Reading mutations in a minibinder against the major tail protein

The target is the major tail protein, with this sequence: MAASAVFSEYELRRMAIKFASEETATEASCVGSCSEEMDVRKVVKKCRGIEVKTRVKGSGTGKLSISMHVPKDTYDGMFGMRVEGLIDGVRAYGQSSTHPEFCITQEVYDEDGNKKYKAYPRCIMESGVSRSIENGAEEVKEVDLEISVMPDDYGQGMYEALDSELKEDTVKQNWMSKFDPDTMYTSLSHA

The starting minibinder has this sequence: GEEEVERLYELYKEPYEAFLDFIEENRGSLSPEEKEAAKEERRYYSYLYIYYRYYRDKYRELRRRQ

This is the structural model for those sequences.
């Protein structure tokens, strides 16, 4: 009997966020929910105005919707709140707050405890600062983040690998802290 | 208005998708110089596409709530 290997993304146990200015990512693992939607495009070939061939392909773009508790320094970074000219300790959000690009990496598990690595190397906050306070609430509110995914230099918006299938130990060790799209490819593919 | 946002979304969606089709059709014949230019064009067009997609989605969301 051949059992079809099914991996259902069940639990996100680790997440990290890395800005270009940082050597290593910052853990941001207090995630309540994460949903992923990657875009497609149609490639249509027509002959004399009549469709003869249609293919559906990814576009490298997408969206992440995440509810989580975000480390303060990471939140400040995602929304460009370290505006030039502020006195020490002050953050602002306004006309000069440029949202920088960042990389998101994750360790995701199925219901049987099998691990998958995921990476979105080129992300940007698509929504502005949005936070709410509910005095007296039983639970501290998570923030809702709407994140755009864009393609990297290889055209990929997302990479993933099952732990059981990925044999490169150095790639596994560096996935969360220093994800690098170049390490996803053989040297011949770089050419 | 809403119609103009939809028009701008389509205006920037088409060049991005055409760019992707062009790169795929010519993958094996691009010079190293052309490959480097393609990386920068991908960054540029993908950003514009996402930008106008966001505003189109926001406009549609607000309309549904009213």
């Amino acid at each position: 009997m051949a059992a079809s290997a099914v991996f259902s993304e069940y639990e996100l146990r680790r997440m990290a966020i890395k800005f270009a200015s940082e050597e290593t990512a910052t853990e941001a693992s207090c995630v309540g929910s994460c949903s992923e939607e990657m875009d497609v495009r149609k490639v249509v070939k027509k002959c004399r105005g009549i469709e003869v061939k249609t293919r559906v392909k990814g576009s490298g773009t997408g969206k992440l919707s995440i509810s989580m508790h975000v480390p303060k320094d990471t939140y400040d970074g995602m929304f460009g709140m370290r505006v030039e000219g502020l006195i020490d300790g002050v953050r602002a959000y306004g006309q000069s707050s440029t949202h920088p690009e960042f990389c998101i990496t994750q360790e995701v598990y199925d219901e049987d405890g099998n691990k998958k690595y995921k990476a979105y190397p080129r992300c940007i906050m698509e929504s502005g600062v949005s936070r709410s306070i509910e005095n007296g609430a039983e639970e501290v509110k998570e923030v809702d983040l709407e994140i755009s995914v864009m393609p990297d230099d290889y055209g990929q918006g997302m990479y993933e690998a099952l732990d059981s299938e990925l044999k490169e130990d150095t790639v596994k060790q560096n996935w969360m802290s220093k994800f690098d799209p170049d390490t996803m490819y053989t040297s011949l593919s770089h050419a | 208005g809403e119609e103009e946002v939809e028009r701008l979304y389509e205006l920037y969606k088409e060049p991005y998708e055409a760019f992707l089709d062009f790169i795929e059709e010519n993958r094996g014949s691009l010079s190293p110089e052309e490959k480097e230019a393609a990386k920068e064009e991908r960054r540029y067009y993908s950003y514009l596409y996402i930008y106008y997609r966001y505003y189109r989605d926001k406009y549609r969301e607000l309309r549904r709530r009213q």

Nothing here is measured; all structures and outcomes are computed predictions.

Problem: Tell me whether the binder mutation p.Arg42Tyr compromises binding.

Solution: Yes, predicted binding is far worse. Arg42, on the binder's second helix, rests against target Pro151 and Gly155 and hydrogen-bonds to the backbone of Asp153 in the same loop. The tyrosine variant cannot be placed reliably on the target, perhaps because a stiff ring cannot follow that loop as flexible arginine does. The starting design remains the running best.

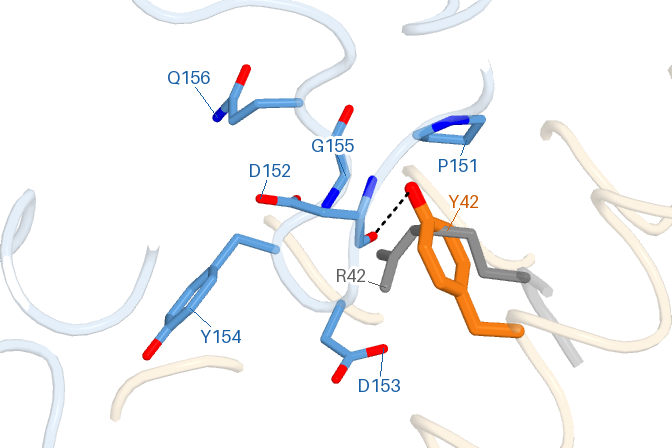
The p.Arg42Tyr site, with the old side chain gray, the new one orange, and target residues including Pro151, Asp153 and Gly155 blue. Here and below, any dashes link polar atoms that lie close in one sampled model; only those that persist from model to model count as bonds in the text.

Problem: Is it true, as my colleague thinks, that p.Asp21Val/p.Lys35Glu binds more poorly than the running best?

Solution: Yes, it is predicted to bind less well, and is dropped. Asp21, on the binder's first helix, forms a salt bridge with target Arg41 and touches target Val43, while binder Lys35 only grazes the target. No dependable complex emerges. Valine cannot make the bridge, but this step does not separate the two mutations.

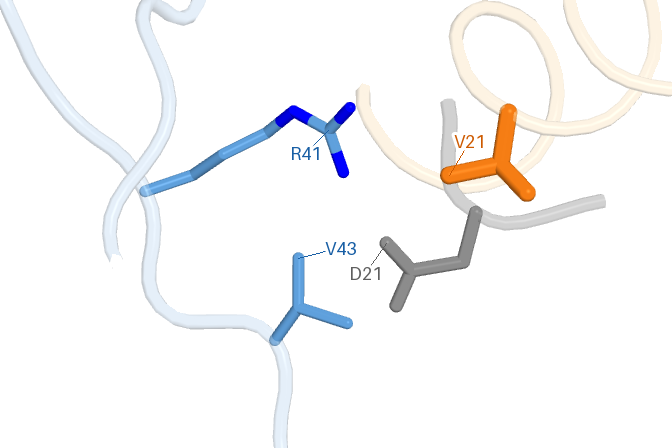
The p.Asp21Val site beside target Arg41 and Val43.

Problem: If p.Ile50Val were adopted, would it be worth keeping for binding purposes?

Solution: Yes, predicted binding improves. Ile50, on the binder's second helix, lies against target Thr61 and Ser148. Valine, one carbon smaller, keeps both contacts and adds target Met150, which suggests that it settles more comfortably into this patch. The variant becomes the running best.

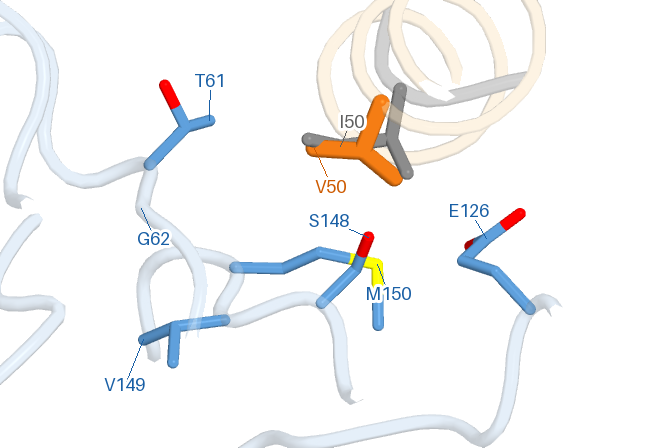
The p.Ile50Val site among target Thr61, Ser148 and Met150.

Problem: Evaluate how p.Glu41Met/p.Tyr51Lys affects this binder compared with the running best.

Solution: It is predicted to outperform the running best, and both second-helix mutations are carried forward. Binder position 41 makes no lasting target contact before or after, and position 51 only brushes target Glu126 either way. Lysine may suit that acidic neighbour, but the contacts do not explain the gain.

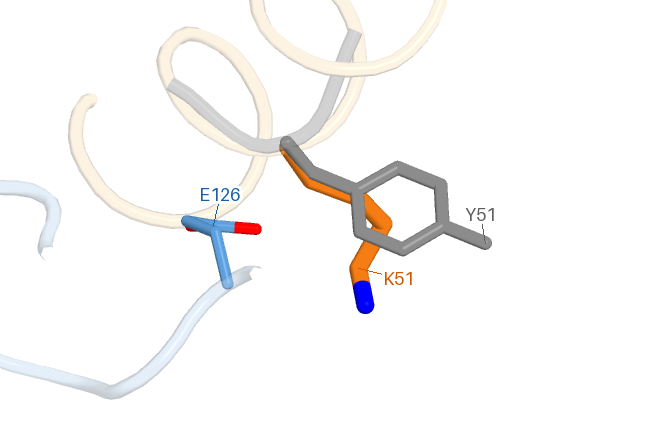
The p.Tyr51Lys site near target Glu126.

Problem: What is the net effect on binding when the running best acquires p.Leu20Glu/p.Glu24Gln?

Solution: A large predicted loss, so neither is kept. Binder Leu20 lies against target Arg41 and Ser59, whereas glutamate there hardly reaches Arg41. Binder Glu24 forms salt bridges with target Arg41 and Lys57, whereas neutral glutamine offers only a hydrogen bond to Lys57. Losing both packing and charge pairing on the first helix probably outweighs a new contact between binder Ser46 and target Met150.

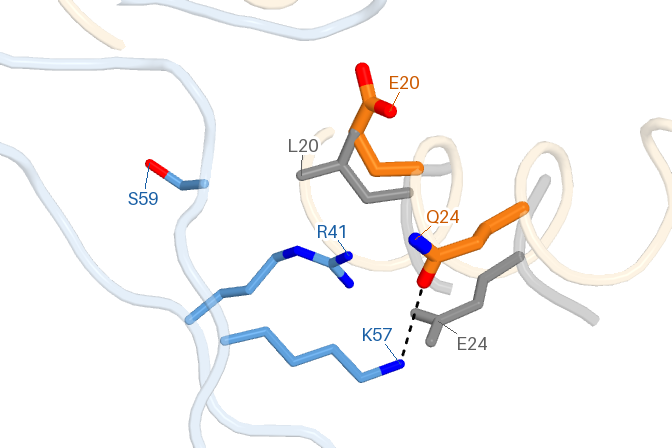
The p.Leu20Glu/p.Glu24Gln sites with target Arg41, Lys57 and Ser59.

Problem: Tell me whether p.Lys35Gln/p.Val50Tyr compromises binding.

Solution: Yes, severely in the prediction, and the pair is discarded. The variant finds no convincing position on the target. Binder Lys35 only skims target His190, so the likelier cause is a bulky tyrosine where Val50 fits against target Thr61, Ser148 and Met150.

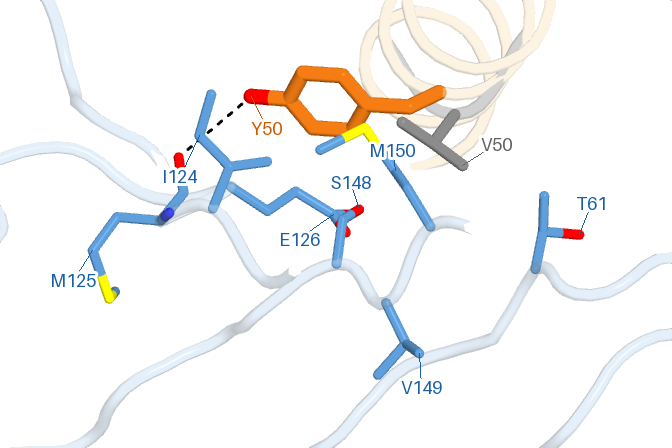
The p.Val50Tyr site with target Thr61, Ser148 and Met150.

Problem: A colleague asks whether p.Val50Met/p.Arg53Trp binds more poorly than the running best. What is your opinion?

Solution: It is predicted to bind far more poorly, and is set aside. Binder Arg53 forms a salt bridge with target Asp39 and a hydrogen bond to the backbone of target Gly62. Tryptophan lacks the charge for that bridge, and methionine may crowd the space Val50 fills. With no reliable model of the complex, either could be responsible.

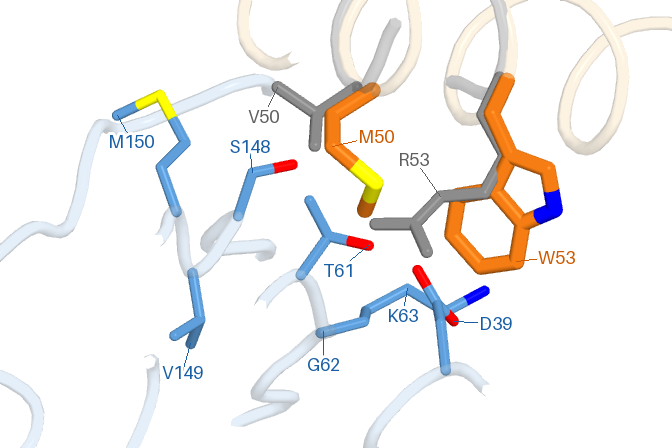
The p.Val50Met/p.Arg53Trp variant laid onto the earlier design's pose, with target Asp39, Thr61, Gly62 and Met150.

Problem: Would p.Lys39Tyr/p.Arg43Trp be worth keeping for binding purposes?

Solution: No, predicted binding declines. Binder Lys39 leans on target Asp153, which tyrosine scarcely reaches. Tryptophan at binder position 43 keeps the packing and backbone hydrogen bond with target Arg122 and touches target Asp152, but gives up arginine's salt bridges to target Glu101 and Asp153. Elsewhere, binder Arg42 loses target Gly155, while binder Lys51 gains a bridge to target Glu126. The acidic patch seems to prefer positive partners.

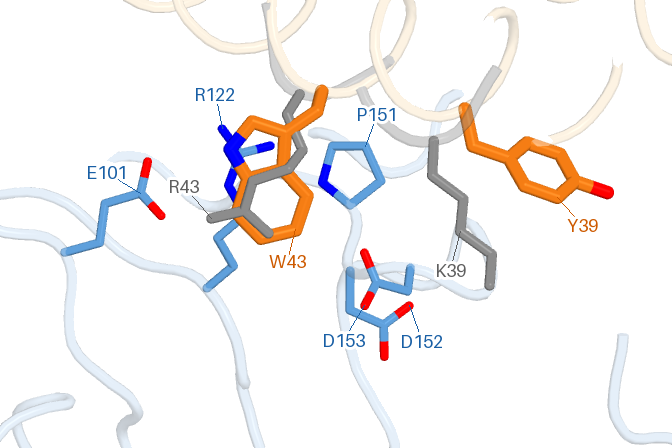
The p.Lys39Tyr/p.Arg43Trp sites with target Glu101, Arg122, Asp152 and Asp153.

Problem: Evaluate p.Glu24Asp/p.Lys35Glu against the running best.

Solution: It roughly matches it in predicted binding, so the running best stands. The shorter aspartate at binder position 24 no longer lies along target Lys57, yet still forms salt bridges with it and with target Arg41. Binder position 35 loses only a faint touch on target His190. Charge appears to matter more than length at position 24.

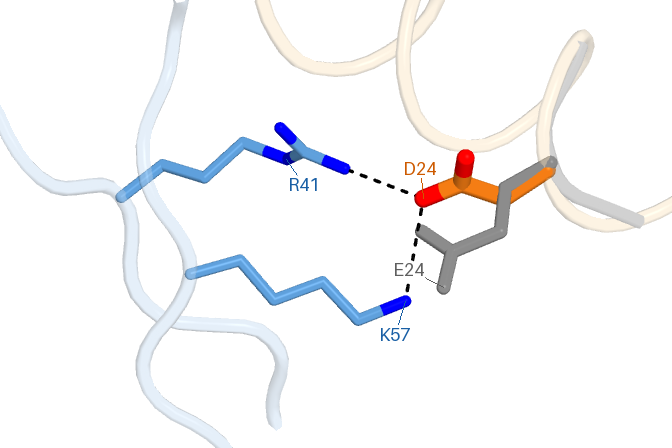
The p.Glu24Asp site with target Arg41 and Lys57.

Problem: What is the net effect of p.Tyr16Ile/p.Ser46Leu on binding?

Solution: A large predicted loss, and the pair is dropped. Binder Tyr16 hydrogen-bonds to the backbone of target Ser59 and rests on target Thr61. Binder Ser46 hydrogen-bonds to target Arg122 and touches target Pro151. Neither new side chain can form hydrogen bonds, which may be why no trustworthy bound arrangement appears.

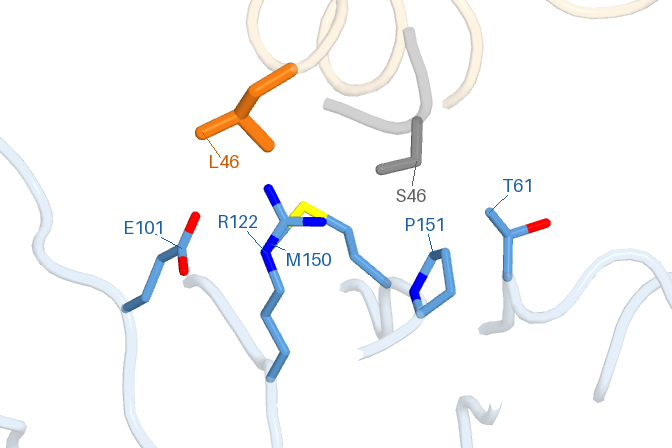
The p.Ser46Leu site, with the variant laid onto the earlier design's pose, near target Arg122, Met150 and Pro151.

Problem: Tell me whether p.Arg43Glu/p.Tyr54Ile compromises binding.

Solution: Yes, computed binding is far worse, and neither is retained. Glutamate would put a negative charge where binder Arg43 pairs with target Glu101 and Asp153. Isoleucine removes the binder ring that covers target Glu126, Ser127 and Glu146. Repulsion and lost packing are both plausible, though the variant's placement is too uncertain to tell.

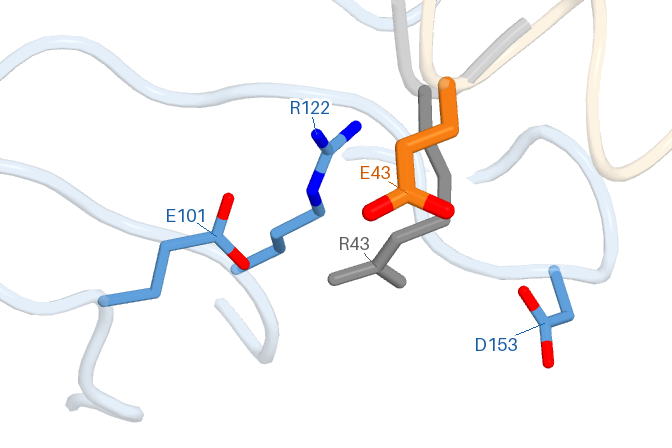
The p.Arg43Glu site with target Glu101, Arg122 and Asp153.

Problem: My colleague wonders whether p.Arg42Tyr/p.Val50Pro binds more poorly than the running best. Does it?

Solution: Yes, by a wide predicted margin, so it is rejected. No credible complex is modelled. Tyrosine at binder position 42 is already damaging alone in the first step, and proline at position 50 may also distort the second helix, since it lacks the backbone hydrogen that helical bonding needs.

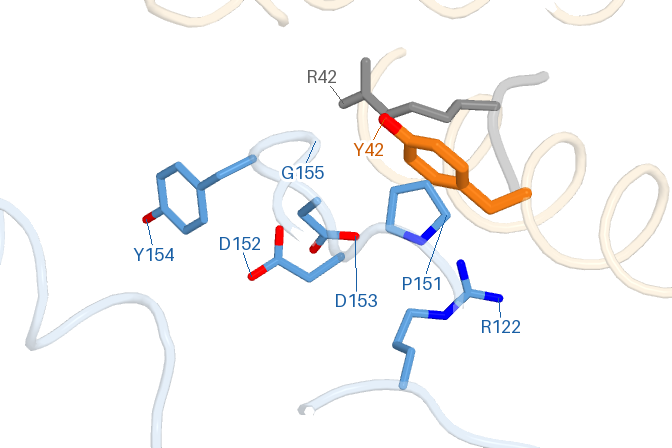
The p.Arg42Tyr site with target Arg122, Pro151, Asp153 and Gly155.

Problem: If p.Arg42Leu/p.Arg43Tyr were adopted, would it earn its place?

Solution: No, modelled binding declines. Leucine at binder position 42 keeps target Pro151 but loses target Gly155 and the hydrogen bond to the Asp153 backbone. Tyrosine at position 43 keeps its hold on target Arg122, but trades the salt bridges for a hydrogen bond to target Asp153. These neutral residues seem to replace the arginines only in part.

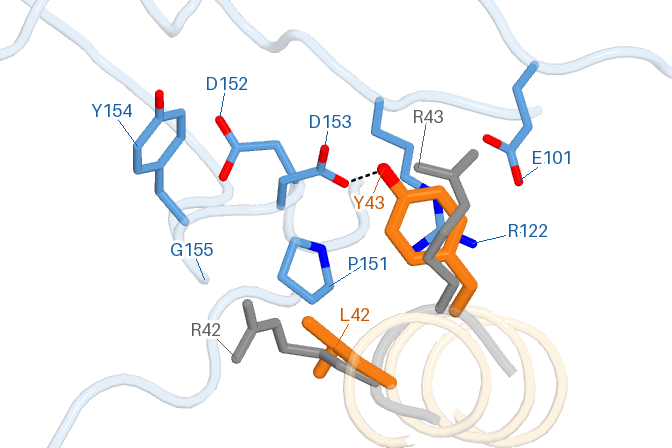
The p.Arg42Leu/p.Arg43Tyr sites with target Glu101, Arg122, Pro151 and Asp153.

Problem: Evaluate how p.Pro15Lys/p.Asp21His compares with the running best.

Solution: It is predicted to bind better, and becomes the running best. Binder position 15 has no stable target contact as either residue, and histidine gives up the salt bridge from Asp21 to target Arg41. Binder Glu24 also loses its packing against target Lys57, and binder Arg43 its bridge to target Glu101. The contacts therefore do not account for the gain. Replacing proline may steady the first helix, but that mutation is not tested alone.

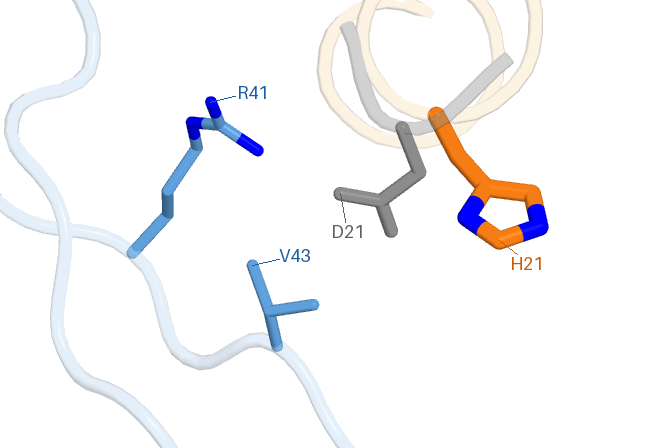
The p.Asp21His site beside target Arg41 and Val43.

Problem: What is the net effect on binding when the running best is altered by p.Tyr16Thr/p.Arg42Glu?

Solution: A large predicted loss, and both are discarded. The variant has no well-defined bound position. Threonine is probably too short to reach the backbone of target Ser59 as Tyr16 does, and glutamate cannot donate the hydrogen bond that Arg42 gives to the backbone of target Asp153.

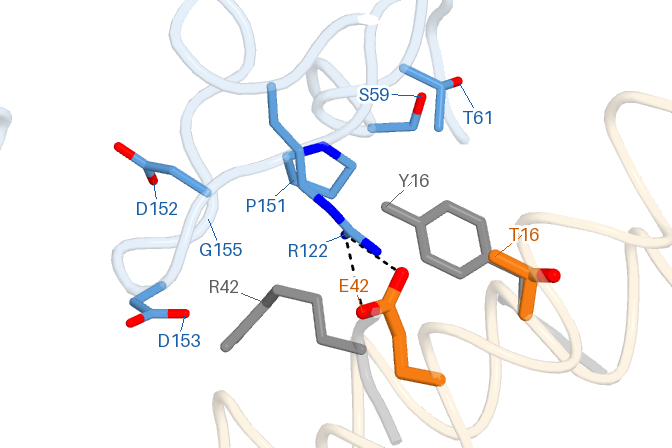
The p.Tyr16Thr/p.Arg42Glu sites with target Ser59, Thr61, Pro151 and Asp153.

Problem: Tell me whether p.Lys35Asn/p.Arg42Glu compromises binding.

Solution: Yes, predicted binding is worse, and the running best stands. Binder position 35 has no persistent target contact either way. Glutamate at position 42 still touches target Pro151 but loses target Gly155 and the Asp153 backbone bond, although binder Arg43 regains its bridge to target Glu101. The loss is milder than in the previous step, suggesting that replacing Tyr16 adds to the damage there.

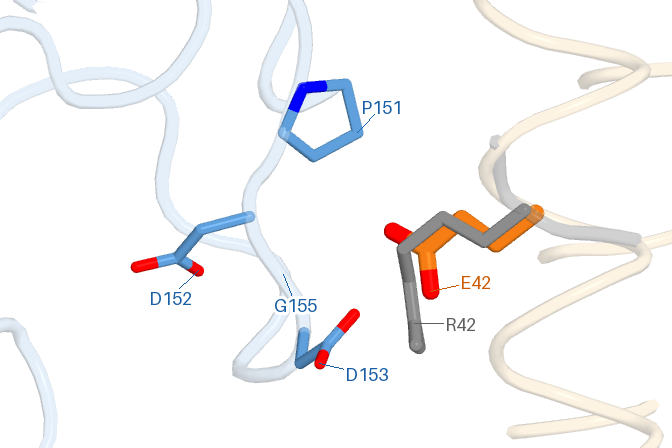
The p.Arg42Glu site with target Pro151, Asp153 and Gly155.

Problem: A colleague asks if p.Tyr16Val/p.Lys39Ile binds more poorly than the running best. What would you say?

Solution: It is expected to bind far more poorly, and is not kept. Valine at binder position 16 loses tyrosine's contacts with target Ser59 and Thr61, while isoleucine at position 39 still meets target Asp153. Binder Arg42 and Tyr54 lose target Gly155 and Glu146 respectively, though binder Arg43 regains its bridge to target Glu101. The missing tyrosine is the likelier cause, without being isolated.

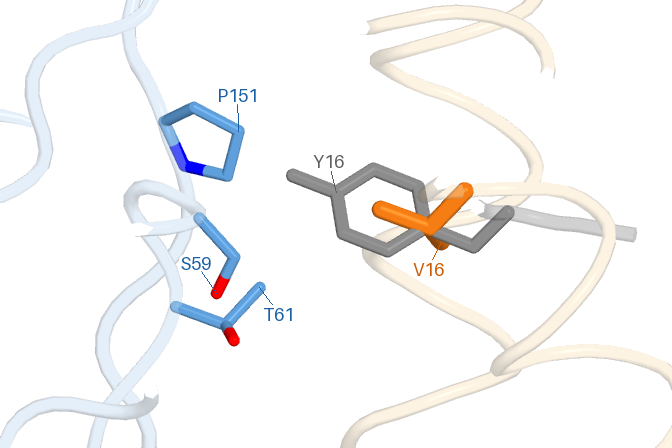
The p.Tyr16Val site with target Ser59, Thr61 and Pro151.

The best design overall carries p.Pro15Lys/p.Asp21His/p.Glu41Met/p.Ile50Val/p.Tyr51Lys. It is predicted to bind far better than the start, with a confidently modelled interface. Its sequence is: GEEEVERLYELYKEKYEAFLHFIEENRGSLSPEEKEAAKEMRRYYSYLYVKYRYYRDKYRELRRRQ

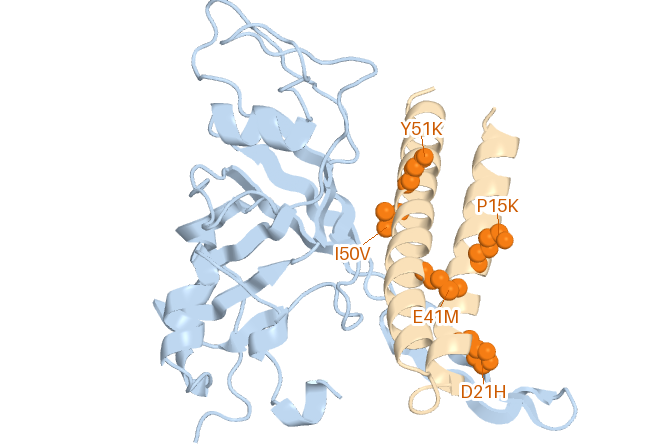
The whole final complex, with the target pale blue, the binder pale orange, and side chains that differ from the start as orange spheres.

On the binder's first helix, the predictions favor tyrosine at position 16 to reach target Ser59 and Thr61, leucine at 20 against target Arg41, and an acidic residue at 24 to pair with target Arg41 and Lys57. On the second, they favor arginines at 42 and 43 for the target loop around Asp153, and a compact valine at 50 against target Thr61, Ser148 and Met150. They also support keeping the small, polar Ser46 for target Arg122, the positive Arg53 for target Asp39, and the Tyr54 ring near target Glu126. Binder Lys39, Tyr47 and Tyr49 add packing, and Lys58 pairs with target Glu146.

Only binder positions 42 and 50 are changed alone, so the other preferences are less certain. Lys15, His21, Met41 and Lys51 come with predicted gains despite little or no target contact. The predictions disfavor bulky residues or proline at 50, neutral or acidic replacements at 42 and 43, and short side chains at 16.